# Shaping a nanobody against ribosomal protein bS6

The target is bS6 from Chloroflexota, a protein of the small ribosomal subunit.

Target sequence: MTINPQKRRKTMLTEYEMVTLLHPRLDEEGVEQVSQWLQERIASLGGEVTKVETWGRRKLAYPIQKHLEATYILYDFKLDGSKVAELNRAMGIHEDIVRQLVVRKQDL

Starting nanobody: DVQLQASGGGSVQAGGSLRLSCVASQNLKRFDGVGWYRQVPGSQRERVALIIFDIIRYAGSVEGRFTISRDNAKNSIYLQMNNLKPEDSAVYYCRAEGDESYWGQGTQVTVSS

Computed backbone of the complex, before any changes:
Amino acid sequence: MTINPQKRRKTMLTEYEMVTLLHPRLDEEGVEQVSQWLQERIASLGGEVTKVETWGRRKLAYPIQKHLEATYILYDFKLDGSKVAELNRAMGIHEDIVRQLVVRKQDL
Amino acid sequence: DVQLQASGGGSVQAGGSLRLSCVASQNLKRFDGVGWYRQVPGSQRERVALIIFDIIRYAGSVEGRFTISRDNAKNSIYLQMNNLKPEDSAVYYCRAEGDESYWGQGTQVTVSS
Repeated sequence: MTINPQKRRKTMLTEYEMVTLLHPRLDEEGVEQVSQWLQERIASLGGEVTKVETWGRRKLAYPIQKHLEATYILYDFKLDGSKVAELNRAMGIHEDIVRQLVVRKQDL
Repeated sequence: DVQLQASGGGSVQAGGSLRLSCVASQNLKRFDGVGWYRQVPGSQRERVALIIFDIIRYAGSVEGRFTISRDNAKNSIYLQMNNLKPEDSAVYYCRAEGDESYWGQGTQVTVSS
């Protein structure tokens, strides 16, 4: 099997699901700004956002950082697995992102 | 460190049911995500079911037949498997996902036709 460098990069992009919980103080414009920032960050890391779902403000099943509500945004995206730590770090220092979790979407 | 102990596997005829359990050695509620994965020898481990916060996802091949749940008070993650098929035979692993993520040791499920 001949390995094509372009095919190698394509097969190294992994599909992810991500849920972000945004600070309840954000209004609709604030939520959109964070969502756009995050999509641009994924693109800057060589990734591609394939779906964004904004579920709006929801009561949490359990408190997170003493918040009882958060705005949920769900993403499907592709990214090189080696960049996930950098993405998580960027989100972790963002003032308006209360919590996030990135998980691999792939079945075999 | 967190230890996850999976159990409840076994042999069952097609159409049967099994309930897998996974007990965490520490406070399970600190993990934002929990899931079950399975692996047939020679293949990559595949995701079967996942809870992230209050969102639940299933692999298409098990949706409608399997139910994942968690009980933080008992530090436990469950997988109820109904209408089992031979292709469900695998080693099943639980996983806790958070700031750090941990795998459980596997439990074998064997479904005979």

The site spans target strands and nearby loops, where V19, L21, W55, Y72, L74, L101 and V103 offer hydrophobic surface among charged residues such as E17, R58 and R99. All structures and binding effects here are computed, not measured. Numbering runs sequentially along each chain, without an antibody scheme, and residues below are the binder's unless marked as the target's.

## Trial 1

G33 in CDR1 grazes target L101. In CDR2, I52 rests on target V19, L101 and V103, and I55 on target V19, W55, Y72 and L74. Would G33→Y, I52→L and I55→M be an upgrade?

Result: No, a predicted downgrade. Y33 reaches target L101 and V103, but the pose shifts: L52 keeps only target V19, and M55 leaves target V19 and L74. The original shapes probably fit these strands better.

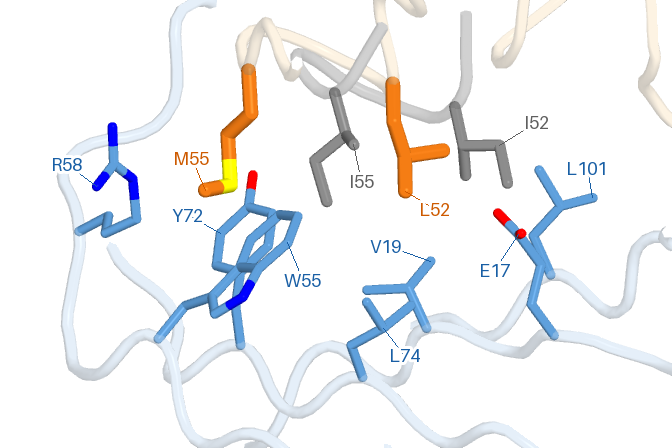
I55→M and I52→L near target V19, W55 and Y72, with old side chains gray, new ones orange and target residues blue. The close-ups each come from a single predicted structure, whose polar contacts are dashed; the description keeps to bonds found in a majority of the models.

## Trial 2

L28 in CDR1 and E100 and S101 in CDR3 make no lasting target contact. Do L28→I, E100→S and S101→G make the binder stick better?

Result: No, predicted binding stays roughly level, and the current lead stands. The replacements also stay off the target, which may explain the tolerance.

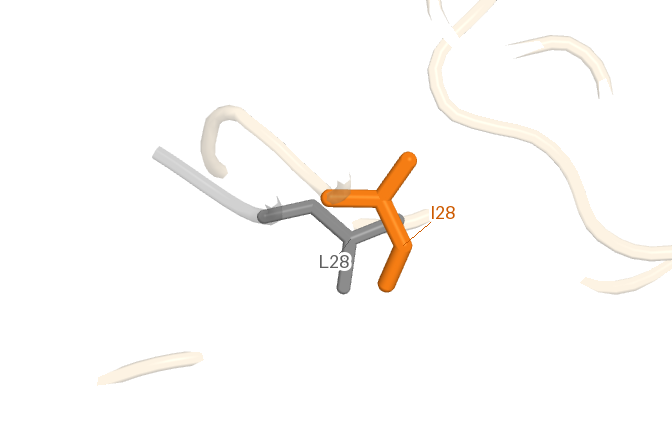
L28→I, with no target residue close enough to draw.

## Trial 3

In CDR2, L50 and I52 both meet target V103, while R57 forms a salt bridge with target E17. How does a variant with L50→I, I52→D and R57→D compare with the current lead?

Result: Its predicted affinity falls far short, and no reliable pose emerges. Aspartate plausibly suits neither the hydrophobic patch nor the acidic target E17.

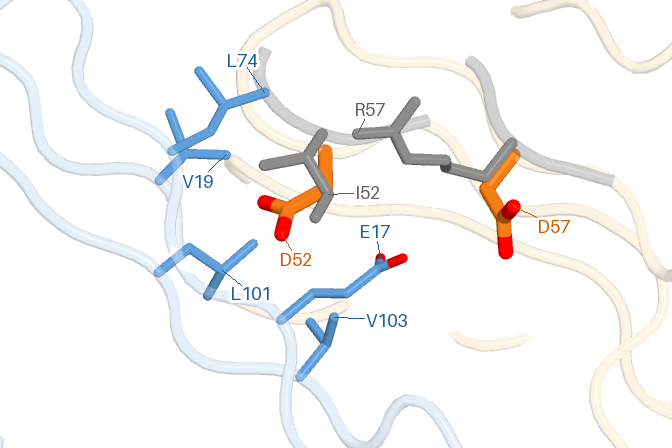
I52→D and R57→D overlaid on the lead's pose, near target E17, V19 and L101.

## Trial 4

D32 in CDR1 pairs with target R99. In CDR3, E97 leans on target L101 and G98 brushes it. Would D32→Q, E97→W and G98→Y mature affinity?

Result: No, computed affinity erodes sharply, and the binder's placement becomes uncertain. Losing a charge pair and adding two bulky rings could both contribute.

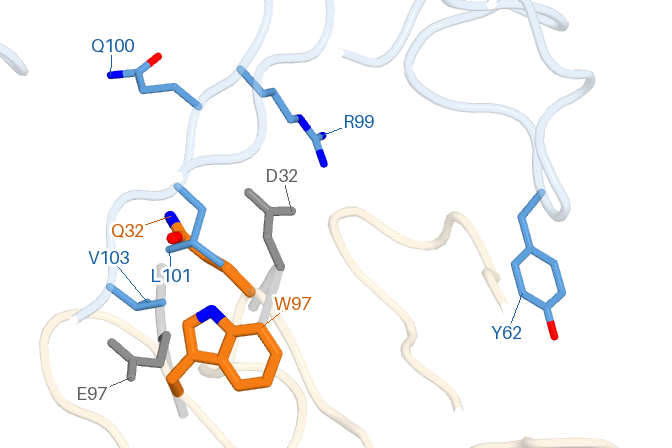
D32→Q and E97→W near target Y62, R99 and L101.

## Trial 5

F53 in CDR2 nestles among target V19, L21, I64, L101 and R99, the last also D32's partner. With D32→E and F53→V, is binding tightened or loosened?

Result: Loosened, by the look of the prediction. E32 preserves the salt bridge, but V53 meets only target L21 and Y72. Valine probably cannot fill the ring's space.

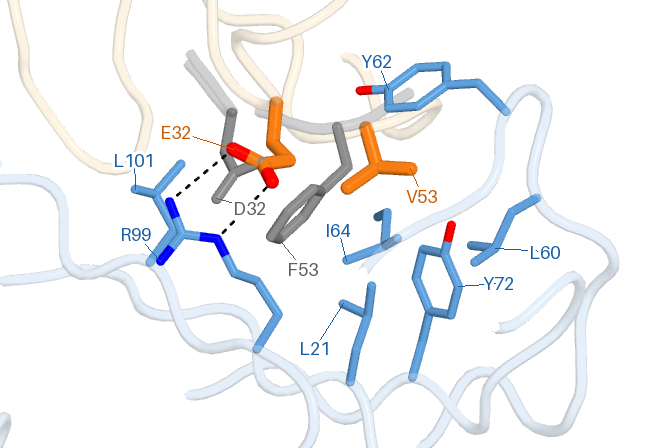
F53→V and D32→E near target L21, Y72 and R99.

## Trial 6

F53 and I55 both lie against target V19. Suppose someone swaps in F53→G and I55→L: is that an upgrade?

Result: No, a large predicted downgrade, with no dependable pose. Glycine likely leaves a hydrophobic gap, and leucine's different branching may add to the cost.

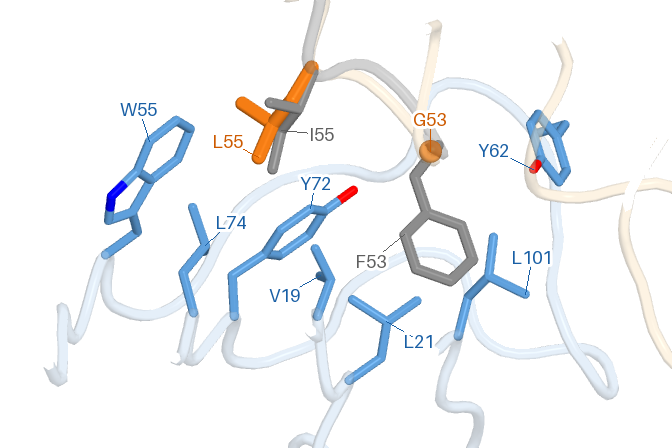
I55→L and F53→G overlaid on the lead's pose, near target V19, L21 and W55.

## Trial 7

L50 touches target V103, and R57 pairs with target E17. Do L50→F and R57→G improve the binder's hold?

Result: No, modelled binding worsens. The nanobody sits differently, with F50 against target W55 and Y72 and G57 skimming target W55. The lost salt bridge may help set the original orientation.

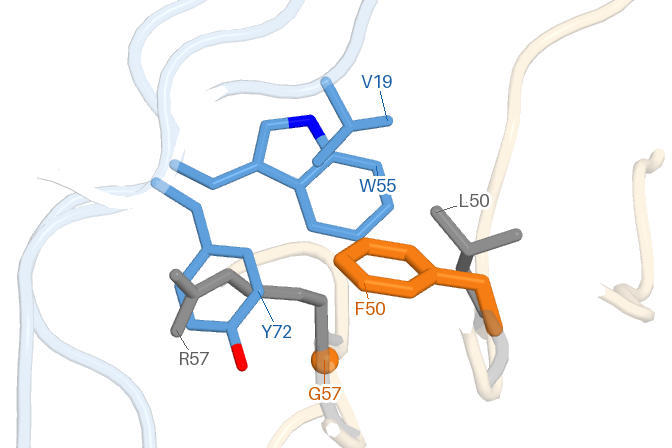
L50→F and R57→G near target W55 and Y72, with the old binder overlaid on the new pose.

## Trial 8

I52 covers target V19, L101 and V103, while R57 complements target E17. How does I52→V with R57→M compare with the current lead?

Result: It falls short in predicted affinity. In a different pose, V52 loses target V103 and M57 settles on target V19, W55 and Y72. Again, arginine seems to help orient the binder.

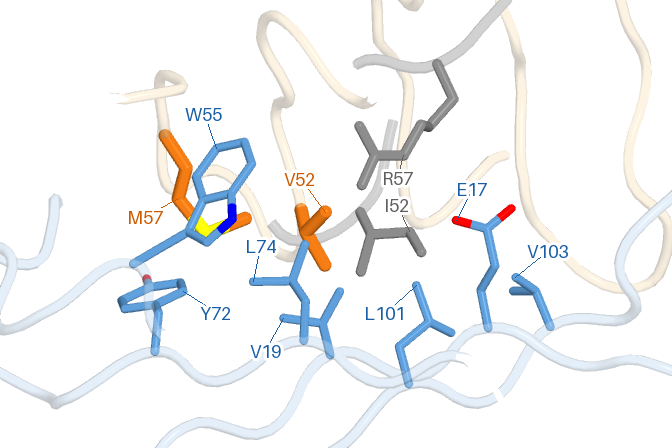
I52→V and R57→M near target E17, V19 and W55.

## Trial 9

D32 and F53 both contact target R99, and G98 grazes target L101. Would D32→Y, F53→A and G98→P count as affinity-maturing?

Result: No, predicted affinity drops steeply, and no convincing complex forms. Losing both the salt bridge and F53's ring is a likely cause, though proline may also distort CDR3.

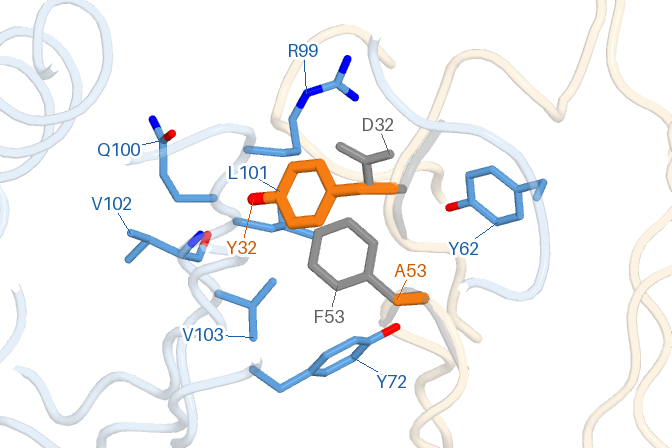
F53→A and D32→Y overlaid on the lead's pose, near target Y62, R99 and L101.

## Trial 10

G33 skims target L101, I55 lies against target W55 and Y72, and R57 pairs with target E17. Do G33→A, I55→P and R57→Q tighten or loosen binding?

Result: They loosen it greatly in the prediction, leaving the pose unresolved. Proline may bend CDR2, while glutamine cannot replace arginine's charge.

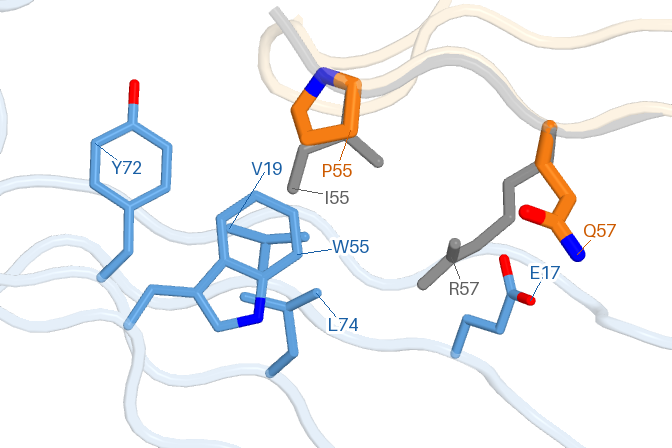
I55→P and R57→Q overlaid on the lead's pose, near target E17, W55 and Y72.

## Trial 11

D32 holds target R99, while F53 and I55 cover the patch around target V19. Would D32→Y, F53→V and I55→W be an upgrade?

Result: No, a major computed downgrade, without a trustworthy pose. Extra bulk at 55 apparently cannot offset a smaller residue at 53 and a lost charge, and may itself crowd the site.

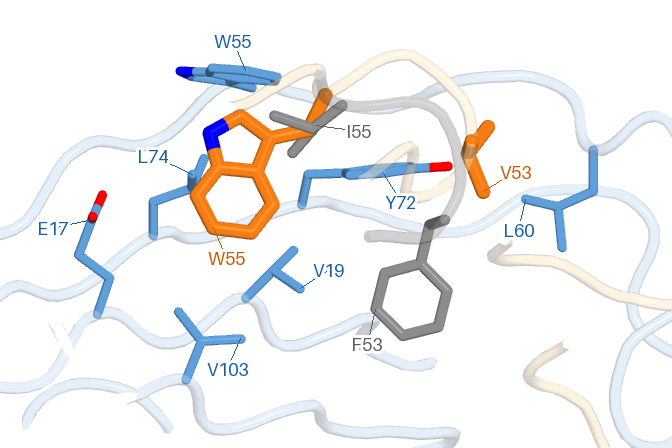
F53→V and I55→W near target V19, W55 and Y72.

## Trial 12

F53 sits in a largely hydrophobic hollow beside target R99, while A59 in CDR2 has no steady partner. Do F53→R and A59→Y make the binder stick better?

Result: No, predicted binding is much worse, with no credible placement. Arginine would put a positive charge among nonpolar groups and beside another arginine, probably a poor match.

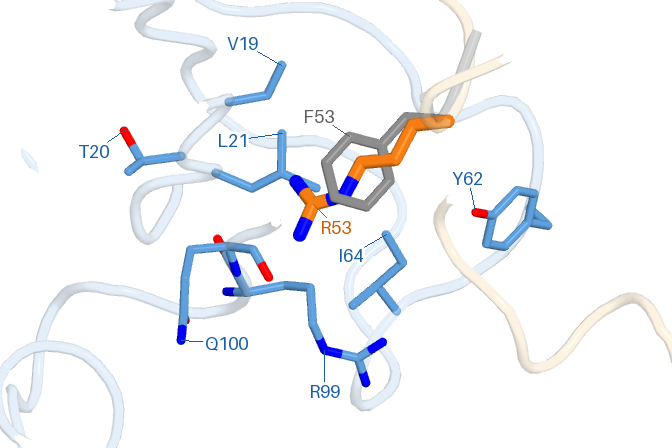
F53→R overlaid on the lead's pose, near target L21, I64 and R99.

## Trial 13

D54 in CDR2 pairs with target R58 and hydrogen-bonds to target Y72. I55 meets target V19, W55, Y72 and L74, while E100 is unengaged. How do D54→Q, I55→V and E100→G fare against the current lead?

Result: The variant far outperforms it in predicted affinity and becomes the current lead. Q54 hydrogen-bonds to the backbone of target K59 and touches target A61. V55 keeps isoleucine's partners, and R57 gains a salt bridge with target D76. The smaller valine may seat CDR2 better, but no mutation is tested alone.

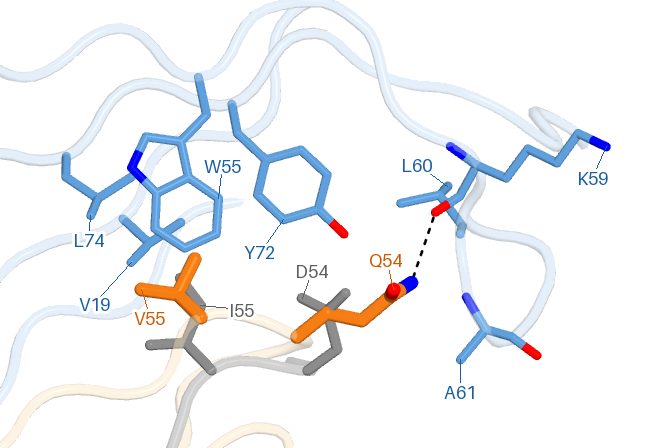
I55→V and D54→Q near target W55, K59, A61 and Y72.

## Trial 14

L50 rests on target V103, while D99 in CDR3 makes no lasting contact. Would L50→G and D99→S mature affinity?

Result: Yes, computed affinity improves, and both are carried forward. Neither new residue holds the target, but framework R47 now lies against target V103, and its charge no longer sits close to target K105. Removing leucine may make room for this rearrangement.

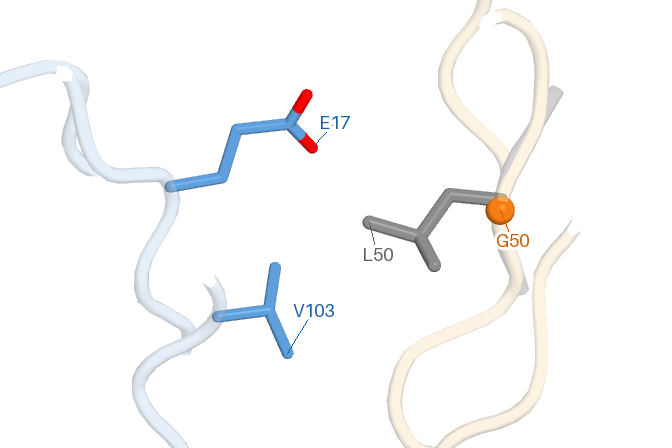
L50→G near target E17 and V103.

## Trial 15

Q54 contacts target K59, A61 and Y72, and R95 in CDR3 forms a salt bridge with target D107. With Q54→D and R95→S, is binding tightened or loosened?

Result: Tightened, according to the prediction, and this becomes the current lead. D54 regains its salt bridge with target R58, while S95 has no steady partner. The restored pair may help, suggesting glutamine is not behind the gain in trial 13. The contacts do not explain any benefit from serine.

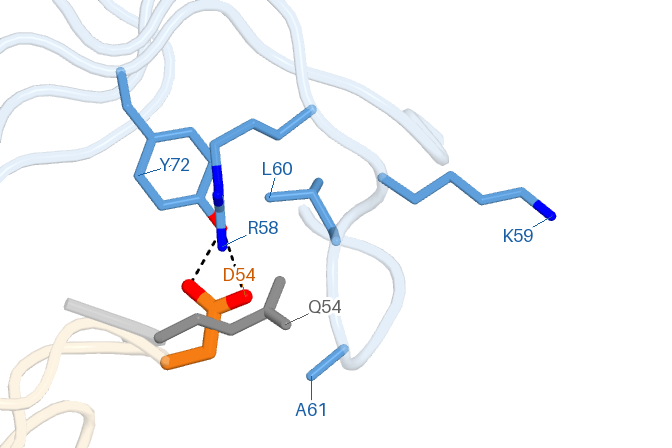
Q54→D near target R58, K59 and Y72.

## Trial 16

G33 brushes target L101, and I52 now spans target E17, V19, L101 and V103. Would G33→F and I52→V be an upgrade?

Result: No, a large predicted downgrade. F33 reaches target V103, while V52, R47 and E97 all lose it. The ring may displace better contacts, and valine may be too short.

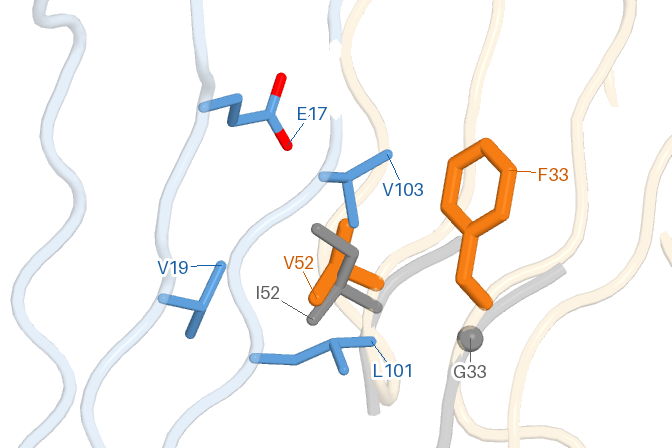
I52→V and G33→F near target V19, L101 and V103.

## Trial 17

R57 lies against target E17 and pairs with target D76, though near the positive target K105. G98 skims target L101. Do R57→M and G98→R improve binding?

Result: No, modelled binding is far worse. The pose shifts, M57 moves to target W55, R58 and Y72, and R98 hardly engages. Arginine's acidic partners seem to outweigh the nearby repulsion.

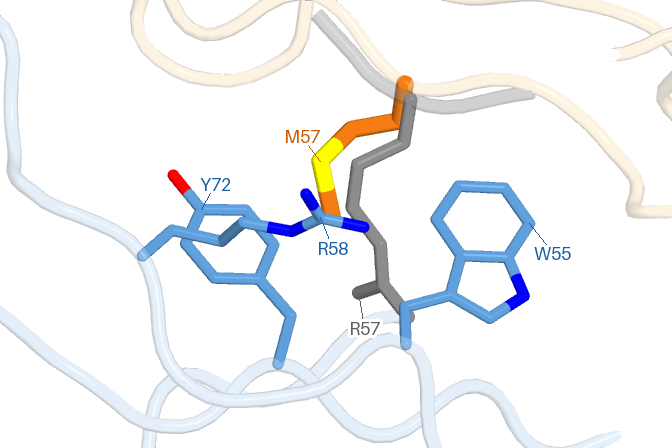
R57→M near target W55, R58 and Y72, with the old binder overlaid on the new pose.

## Trial 18

F53 contacts target V19, L21, I64, R99 and Q100, and G98 still grazes target L101. How does F53→M with G98→R compare with the current lead?

Result: It falls short in predicted affinity. M53 keeps most partners but loses target I64, and R98 adds little contact. Flexible methionine probably fills the hollow less fully than a ring.

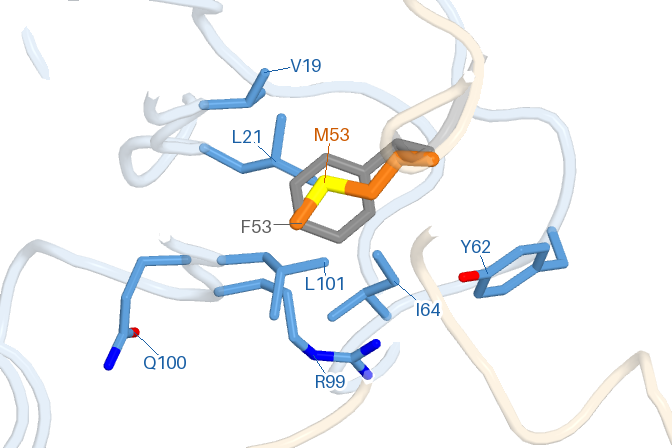
F53→M near target L21, I64 and R99.

## What does this target want from a binder?

The best design comes from trial 15 and carries L50→G, I55→V, R95→S, D99→S and E100→G. It is predicted to bind far better than the start, with a confidently modelled interface.

Final sequence: DVQLQASGGGSVQAGGSLRLSCVASQNLKRFDGVGWYRQVPGSQRERVAGIIFDVIRYAGSVEGRFTISRDNAKNSIYLQMNNLKPEDSAVYYCSAEGSGSYWGQGTQVTVSS

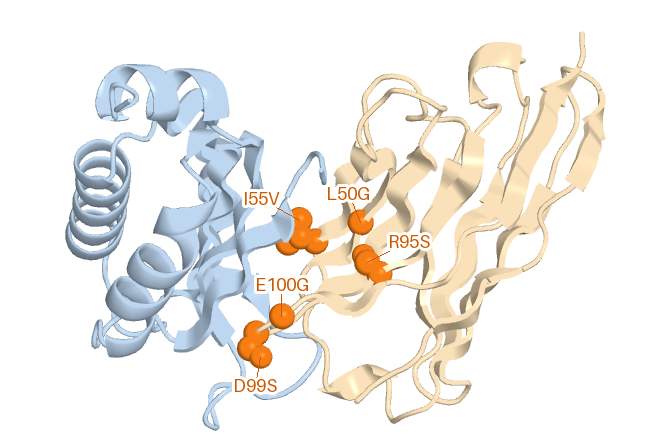
The final complex, with the target pale blue, the binder pale orange and side chains that differ from the start as orange spheres.

The predictions favor a hydrophobic CDR2 core: isoleucine at 52 over target V19, L101 and V103, phenylalanine at 53 beside target L21 and I64, and compact valine at 55 against target W55, Y72 and L74. Complementary charges surround it, pairing D32 with target R99, D54 with target R58, and R57 with target D76. Framework Y37, Q44, R45, R47 and W103 hold the target's tail, from R104 to L108, through packing and backbone hydrogen bonds.

Small residues at 50, 95, 99 and 100 accompany the predicted gains, though every trial combines mutations, so individual credit is uncertain. The predictions disfavor variants that replace I52, F53 or R57, put charge in the hydrophobic core, or add bulk at 33 or 98.